The target is enzyme I of the PEP-protein phosphotransferase system from Enterobacteriaceae.

Target sequence: MISGILASPGIAFGKALLLKEDEIVIDRKKISADQVDQEVERFLSGRAKASAQLETIKTKAGETFGEEKEAIFEGHIMLLEDEELEQEIIALIKDKHMTADAAAHEVIEGQASALEELDDEYLKERAADVRDIGKRLLRTSWA

Starting minibinder sequence: SREFEELATLHWALVKLAMIAVRTNPHLDPDDVANMQAALAARKARPPQTIEELREGIAELLAFFERIRERNREAAQ

A model of the two together, with the target as the first chain:
């Protein structure tokens, strides 16, 4: 078996990210109304950091492995920067007084679980990509 | 309703994936790309508002991804 295959597909990069997931802690306590703006800003700042990390990875993937691998990370950036995802997360923070961590986790896990429940292997693989993006976002949202 | 929210979550996840596919997948049939781009624009302009509209949209999106899966098999041959 060639373990190098794990490094080529986008799935291989997702597995490497999963090996670090046990370091992510999600704070599920409710915030107060006067903390909402700070928490929205914390989400937006974390997303900006995650996007910048993926841009660097995308560029390196293009230089090292070519356009096909570069496109995988462009797709991850598009997932992370989606306006509907942003609006849904911000709505949870504003309307349900959730932390940015909890709101992001809930929205992203909901999307990944919905895709994963389909009997479609391509979409199940995309669910893993959605979860990987969620872990990156959560990792940049706290120390 | 909870059913509406669950279907909407799936629908917008599929919309997002379809937008990515039309931009980044070089193996798509140009007619499928054009049809999906029009469908995506329509969903942004008039988001589905009922369970039936969500189900119809989801079915359309799943059919598109089924065509991607078939194209991927042909490219592998």
């Amino acid at each position: 078996m060639i373990s190098g295959i794990l490094a080529s597909p986008g799935i291989a990069f997702g597995k490497a990210l999963l090996l670090k997931e046990d370091e992510i802690v999600i704070d599920r306590k409710k915030i107060s109304a006067d903390q909402v703006d700070q928490e929205v800003e914390r989400f937006l700042s974390g997303r900006a950091k995650a996007s910048a990390q993926l841009e660097t990875i995308k560029t390196k993937a293009g230089e090292t492995f070519g356009e096909e691998k570069e496109a995988i990370f462009e797709g991850h950036i598009m997932l992370l920067e989606d306006e509907e995802l942003e609006q849904e997360i911000i709505a949870l923070i504003k309307d349900k007084h959730m932390t940015a961590d909890a709101a992001a986790h809930e929205v992203i896990e909901g999307q990944a679980s919905a895709l994963e429940e389909l009997d479609d292997e391509y979409l199940k693989e995309r669910a893993a990509d959605v979860r990987d993006i969620g872990k990156r976002l959560l990792r940049t949202s706290w120390a | 309703s909870r059913e509406f929210e669950e279907l909407a979550t799936l629908h917008w996840a599929l919309v997002k994936l379809a937008m990515i596919a039309v931009r980044t997948n070089p193996h798509l049939d140009p007619d499928d790309v054009a049809n999906m781009q029009a469908a995506l624009a329509a969903r942004k302009a008039r988001p589905p508002q009922t369970i039936e509209e969500l189900r119809e949209g989801i079915a359309e999106l799943l059919a598109f991804f089924e065509r991607i899966r078939e194209r991927n098999r042909e490219a592998a041959q």

All structures and outcomes below are a model's predictions, plausible but untested by experiment.

## Mutant 1

The swap p.Arg23Lys replaces an arginine in binder helix 1 that forms a salt bridge with target Glu74 and rests against Met78. Computed binding is essentially unchanged, so the starting design remains the baseline. Lysine keeps the Met78 contact but loses the bridge, which suggests that this charge pair contributes little.

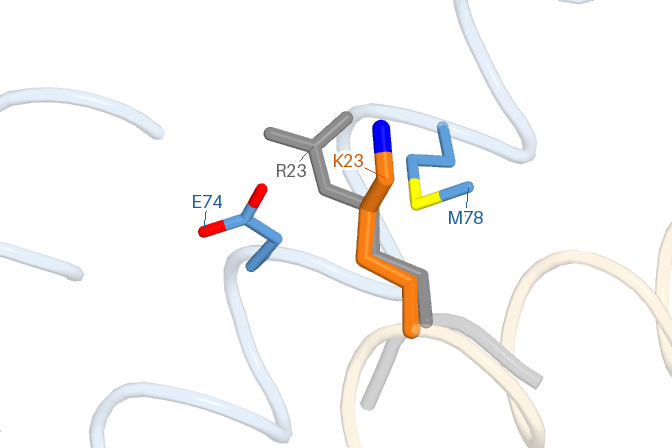
The swap p.Arg23Lys, with the old side chain in gray, the new one in orange and target Glu74 and Met78 in blue. Here and below, any dashes link polar atoms that lie close in one sampled model; some don't hold up in repeat predictions, and the text doesn't count them.

## Mutant 2

In p.Thr9Gln + p.Leu10Ile, the original helix 1 threonine touches target Gln111, and the leucine touches Ala114, Leu115 and Leu118. The pair comes out level in the prediction and is not kept. Gln9 hydrogen-bonds to the backbone of target Gly110 and meets Ala114. Ile10 loses Leu115, while binder Leu14 gains Leu118, so gains and losses may cancel.

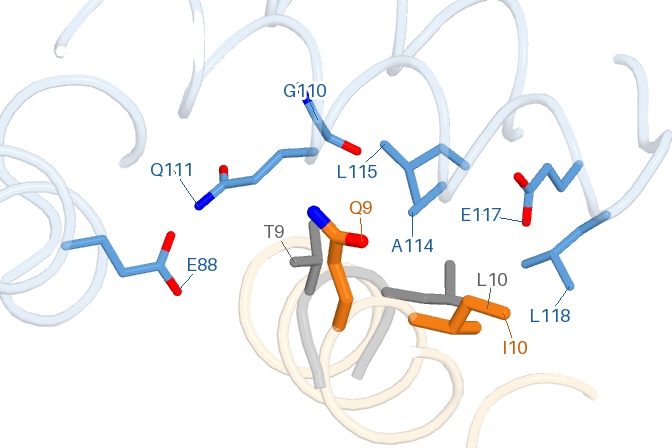
The swaps p.Thr9Gln + p.Leu10Ile near target Gly110, Gln111, Ala114, Leu115 and Leu118.

## Mutant 3

The pair p.Ala13Ser + p.Arg23Ala alters an alanine lying against target Leu115 and the arginine engaging Glu74 and Met78. Computed binding holds steady, and the baseline stands. Ser13 still reaches Leu115 and Ala23 still reaches Met78, and the Glu74 bridge again appears dispensable.

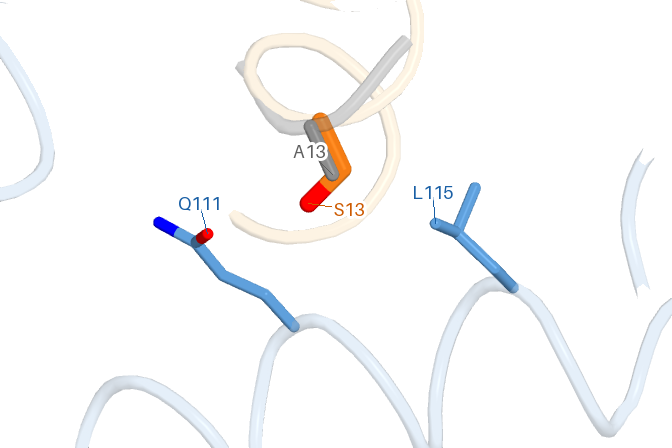
The swap p.Ala13Ser beside target Gln111 and Leu115.

## Mutant 4

With p.Leu10Phe, an aromatic ring replaces the leucine seated on target Ala114, Leu115 and Leu118. Computed binding goes down sharply, and the swap is dropped. The model cannot place this mutant reliably, so its contacts are unknown. The ring may be too bulky for this hydrophobic patch.

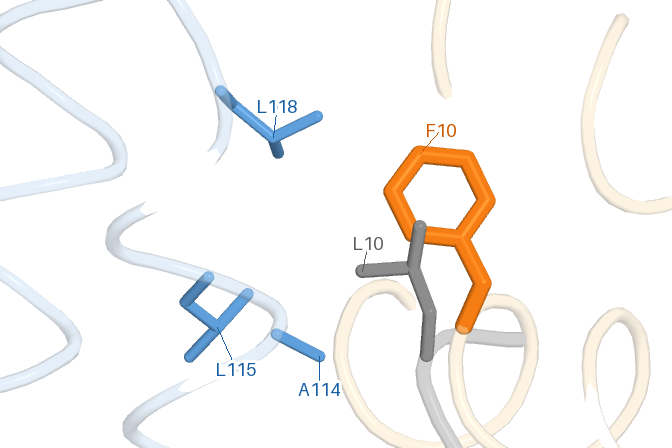
The swap p.Leu10Phe with target Ala114, Leu115 and Leu118.

## Mutant 5

In binder helix 3, p.Phe65Tyr adds a hydroxyl to a ring that lies against target Tyr122 and Leu123. The prediction shows no real difference, leaving the baseline in place. Tyrosine keeps the same partners, so the shared ring probably does the work.

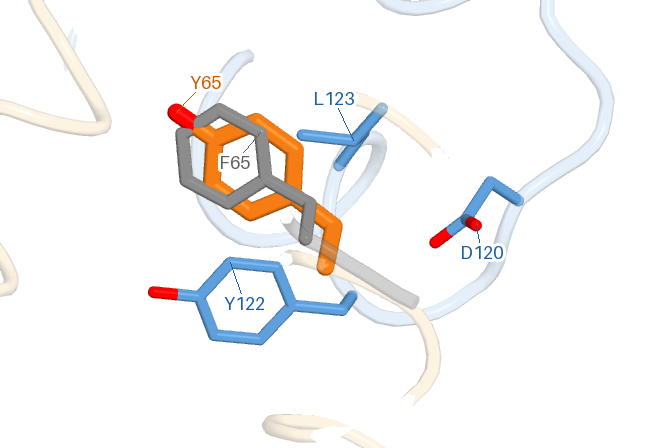
The swap p.Phe65Tyr near target Asp120, Tyr122 and Leu123.

## Mutant 6

The swap p.Met19Tyr replaces a helix 1 methionine that only grazes target Met78 and Asp82. This mutant roughly ties the baseline in the prediction and is set aside. Tyrosine settles against Met78, but extra packing there seems to add little.

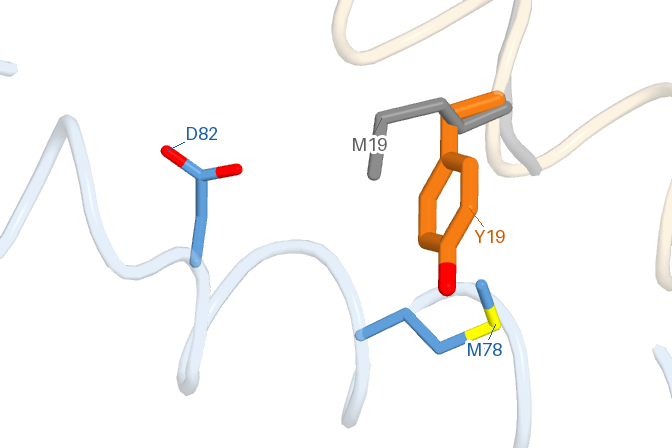
The swap p.Met19Tyr beside target Met78 and Asp82.

## Mutant 7

In p.Lys16Arg, the outgoing helix 1 lysine contacts target Leu79 and Asp82 and hydrogen-bonds to Gln111. Computed binding goes up, and the mutant becomes the baseline. Arginine gives up Leu79, retains the Gln111 bond and forms salt bridges with target Asp82 and Glu88. Its broad guanidinium group probably serves several polar partners more readily than lysine's single amine.

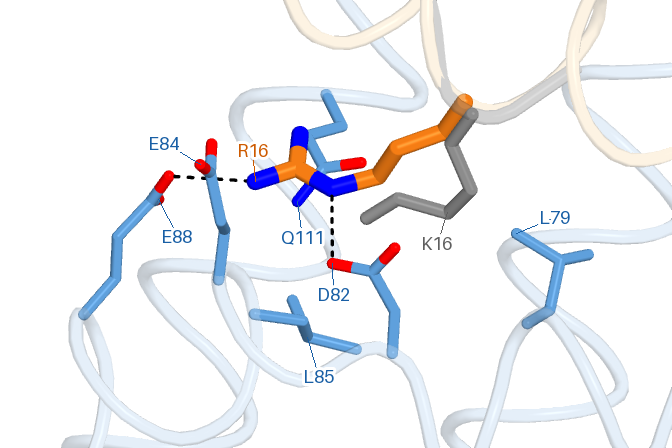
The swap p.Lys16Arg among target Leu79, Asp82, Leu85, Glu88 and Gln111.

## Mutant 8

The swap p.Arg69Gln neutralizes a helix 3 residue that forms a salt bridge with target Asp120 and leans on Tyr122. It comes out ahead in the prediction and is carried forward. Glutamine hydrogen-bonds to Asp120 and preserves the Tyr122 contact. A shorter polar side chain may fit this loop edge more comfortably, even without a charge.

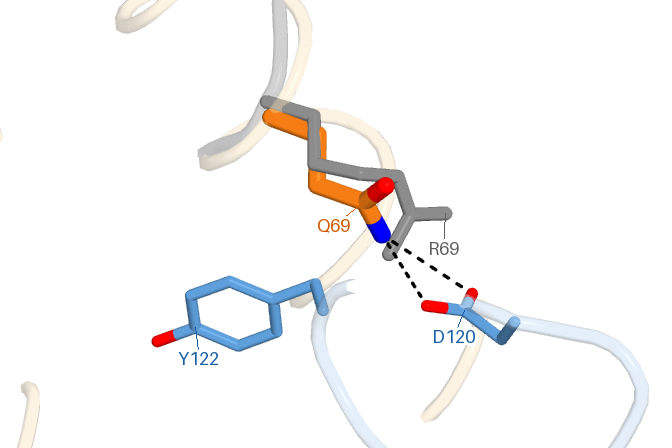
The swap p.Arg69Gln with target Asp120 and Tyr122.

## Mutant 9

In binder helix 2, p.Lys44Thr removes a lysine in only marginal contact with target Glu84. The mutant comes out far behind in the prediction, so lysine stays. Threonine makes no lasting target contact, and binder Ile68 loses its contact with target Tyr122. Weaker attraction to the acidic surface could contribute, but the contacts do not explain so large a drop.

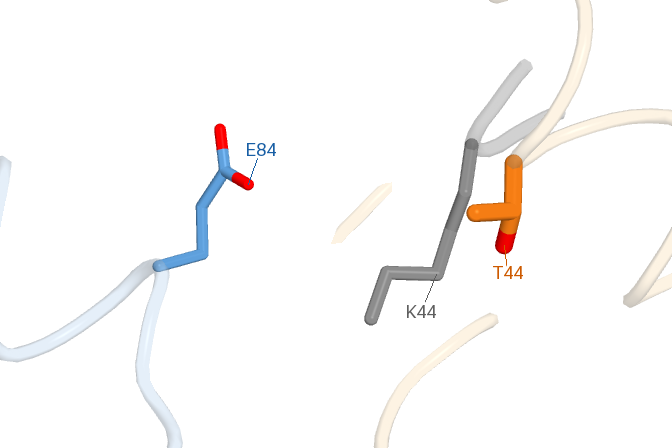
The swap p.Lys44Thr near target Glu84.

## Mutant 10

The pair p.Trp12Gly + p.Met19Lys replaces a tryptophan with no stable target partner and the methionine brushing target Met78 and Asp82. Computed binding goes up, and both swaps enter the baseline. Gly12 also lacks a partner, whereas Lys19 forms a salt bridge with Asp82. That bridge is a plausible cause, although neither swap is tested alone.

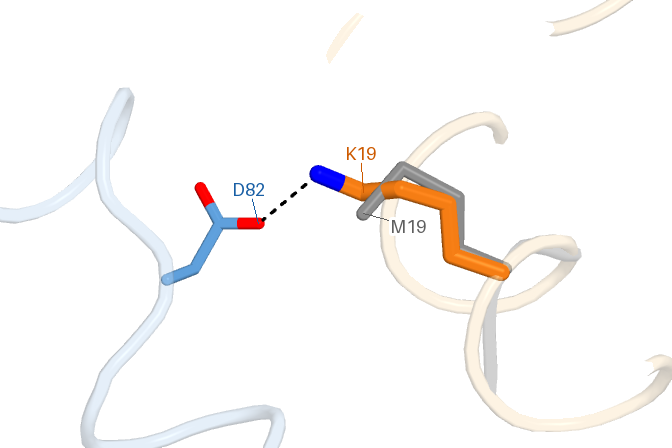
The swap p.Met19Lys beside target Asp82.

## Mutant 11

In p.Leu10Phe + p.Thr24Tyr, the leucine currently touches target Ala114 and Leu118, and the threonine touches Glu74. Computed binding goes down steeply, and the baseline is retained. No dependable bound arrangement emerges. Phe10 caused a large drop alone and could account for this one, leaving the effect of Tyr24 unresolved.

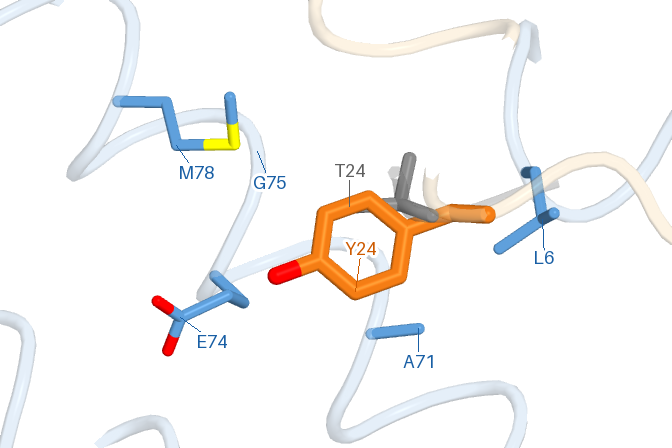
The swap p.Thr24Tyr near target Ala71, Glu74, Gly75 and Met78.

## Mutant 12

The pair p.Thr9Leu + p.Lys19Phe changes a threonine now skimming target Gly110, Gln111 and Ala114, and the lysine paired with Asp82. It comes out behind in the prediction and is discarded. Leu9 rests on Gly110 and Ala114, and Phe19 trades the Asp82 bridge for contact with target Met78. Binder Arg16 also loses target Leu85, and binder Arg23 its bridge to Glu74. The added hydrophobic contact may not repay these losses, though the swaps' effects cannot be separated.

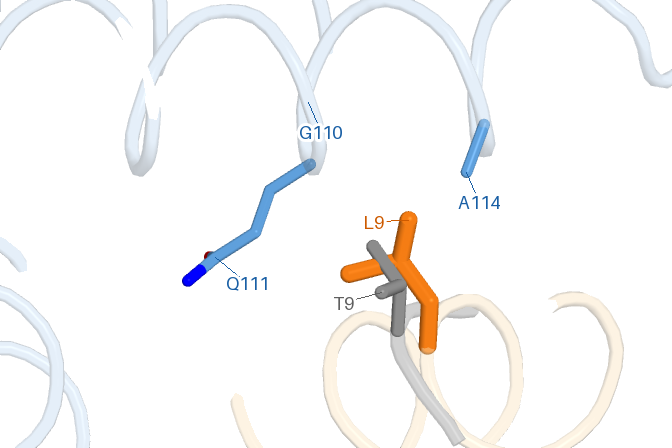
The swap p.Thr9Leu with target Gly110, Gln111 and Ala114.

## Mutant 13

With p.Gln69Trp, a large ring replaces the glutamine that hydrogen-bonds to target Asp120 and touches Tyr122. Computed binding goes down, so glutamine remains. Tryptophan keeps only Tyr122, suggesting that a polar partner for Asp120 matters here.

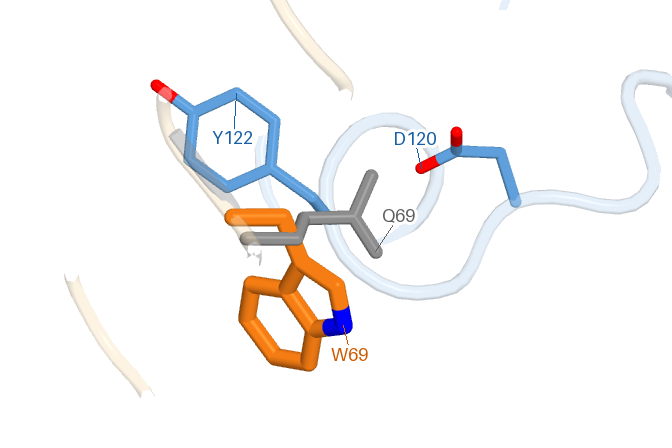
The swap p.Gln69Trp beside target Asp120 and Tyr122.

## Mutant 14

The pair p.Ile20Val + p.Ile68Val trims one isoleucine facing target Gly75, Met78 and Leu79 and another facing Tyr122. The mutant comes out ahead in the prediction and becomes the baseline. Val20 keeps the same partners, while Val68 hardly reaches Tyr122. Smaller side chains may ease crowding, but the contacts show no clear cause, and neither swap can take sole credit.

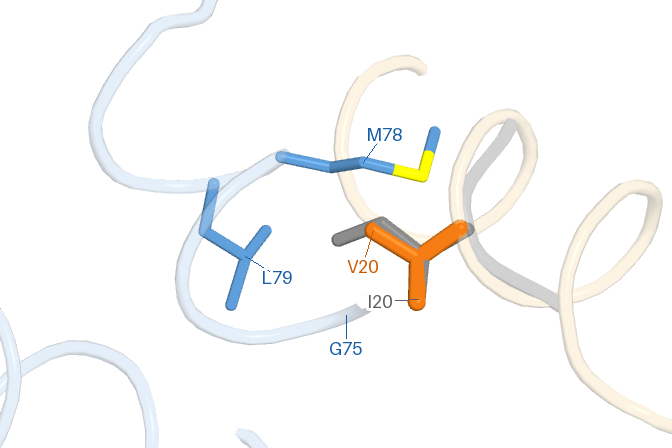
The swap p.Ile20Val with target Gly75, Met78 and Leu79.

## Mutant 15

The swap p.Glu66Leu removes a helix 3 negative charge close to the similarly charged target Asp120. Computed binding scarcely moves, and the swap is not adopted. Leucine finds no consistent target partner, and any repulsion it relieves is probably minor.

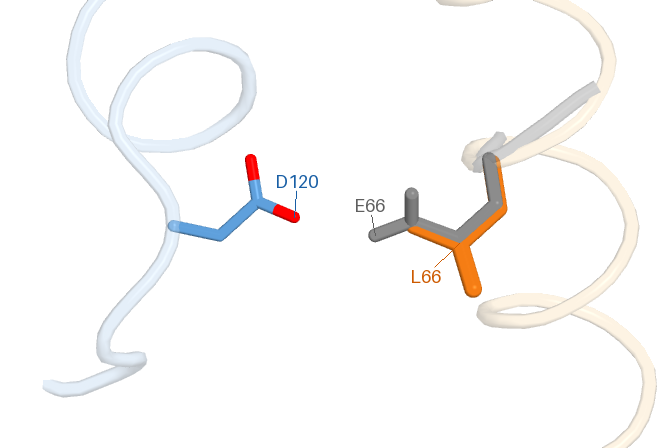
The swap p.Glu66Leu near target Asp120.

## Mutant 16

In p.Leu10Asp, a carboxylate replaces the leucine contacting target Ala114, Leu115 and Leu118. The mutant comes out behind in the prediction, and leucine is kept. Aspartate only skims Ala114 and Leu118. Binder Leu14 gains Leu118, but binder Thr9 and Phe65 lose target Gln111 and Leu123, respectively. A short, charged side chain likely covers this nonpolar patch poorly.

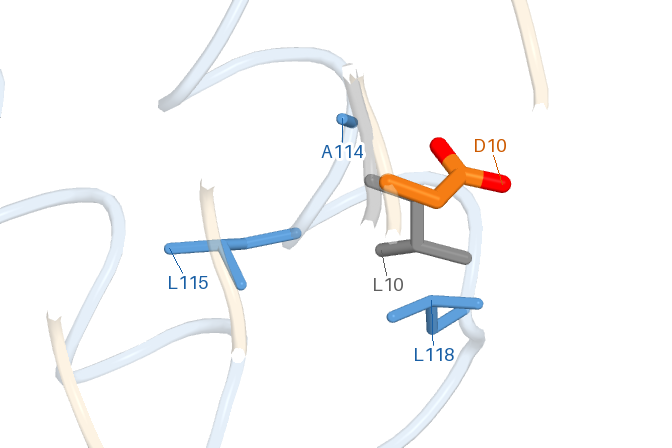
The swap p.Leu10Asp with target Ala114, Leu115 and Leu118.

## Final design

The best design is mutant 14, which carries p.Trp12Gly + p.Lys16Arg + p.Met19Lys + p.Ile20Val + p.Ile68Val + p.Arg69Gln. It comes out far ahead of the start in the prediction, and its interface is modelled with confidence.

Final sequence: SREFEELATLHGALVRLAKVAVRTNPHLDPDDVANMQAALAARKARPPQTIEELREGIAELLAFFERVQERNREAAQ

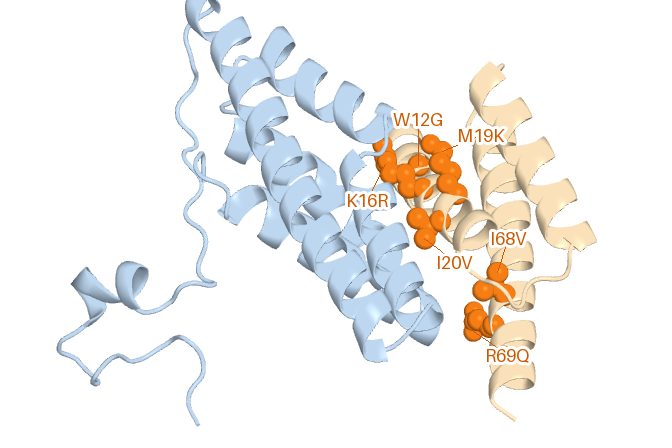
The whole final complex, with the target in pale blue, the binder in pale orange and side chains that differ from the start as orange spheres.

## What the predictions favor

The predictions favor a binder whose helix 1 carries most of the interface. Binder Leu10, Ala13, Leu14 and Leu17 cover the hydrophobic surface around target Leu115, and binder Val20 meets target Gly75, Met78 and Leu79. Position 10 suits a medium aliphatic side chain, and compact valines at 20 and 68 are favored as a pair. On helix 3, phenylalanine or tyrosine at 65 covers target Tyr122 and Leu123.

Beside this core, the model prefers positive charge facing target Asp82: arginine at 16 and, on evidence from paired swaps, lysine at 19. In the final complex Lys19 holds the salt bridge, while Arg16 lies against target Leu79, Asp82 and Leu85 and hydrogen-bonds to Gln111. At binder position 69, glutamine bonded to target Asp120 fares best of the residues tried. Positions 23 and 66 appear tolerant.

The predictions argue against phenylalanine or aspartate at binder position 10, tryptophan at 69, and leucine at 9 combined with phenylalanine at 19. They also favor keeping Lys44, despite its slight contact with the target.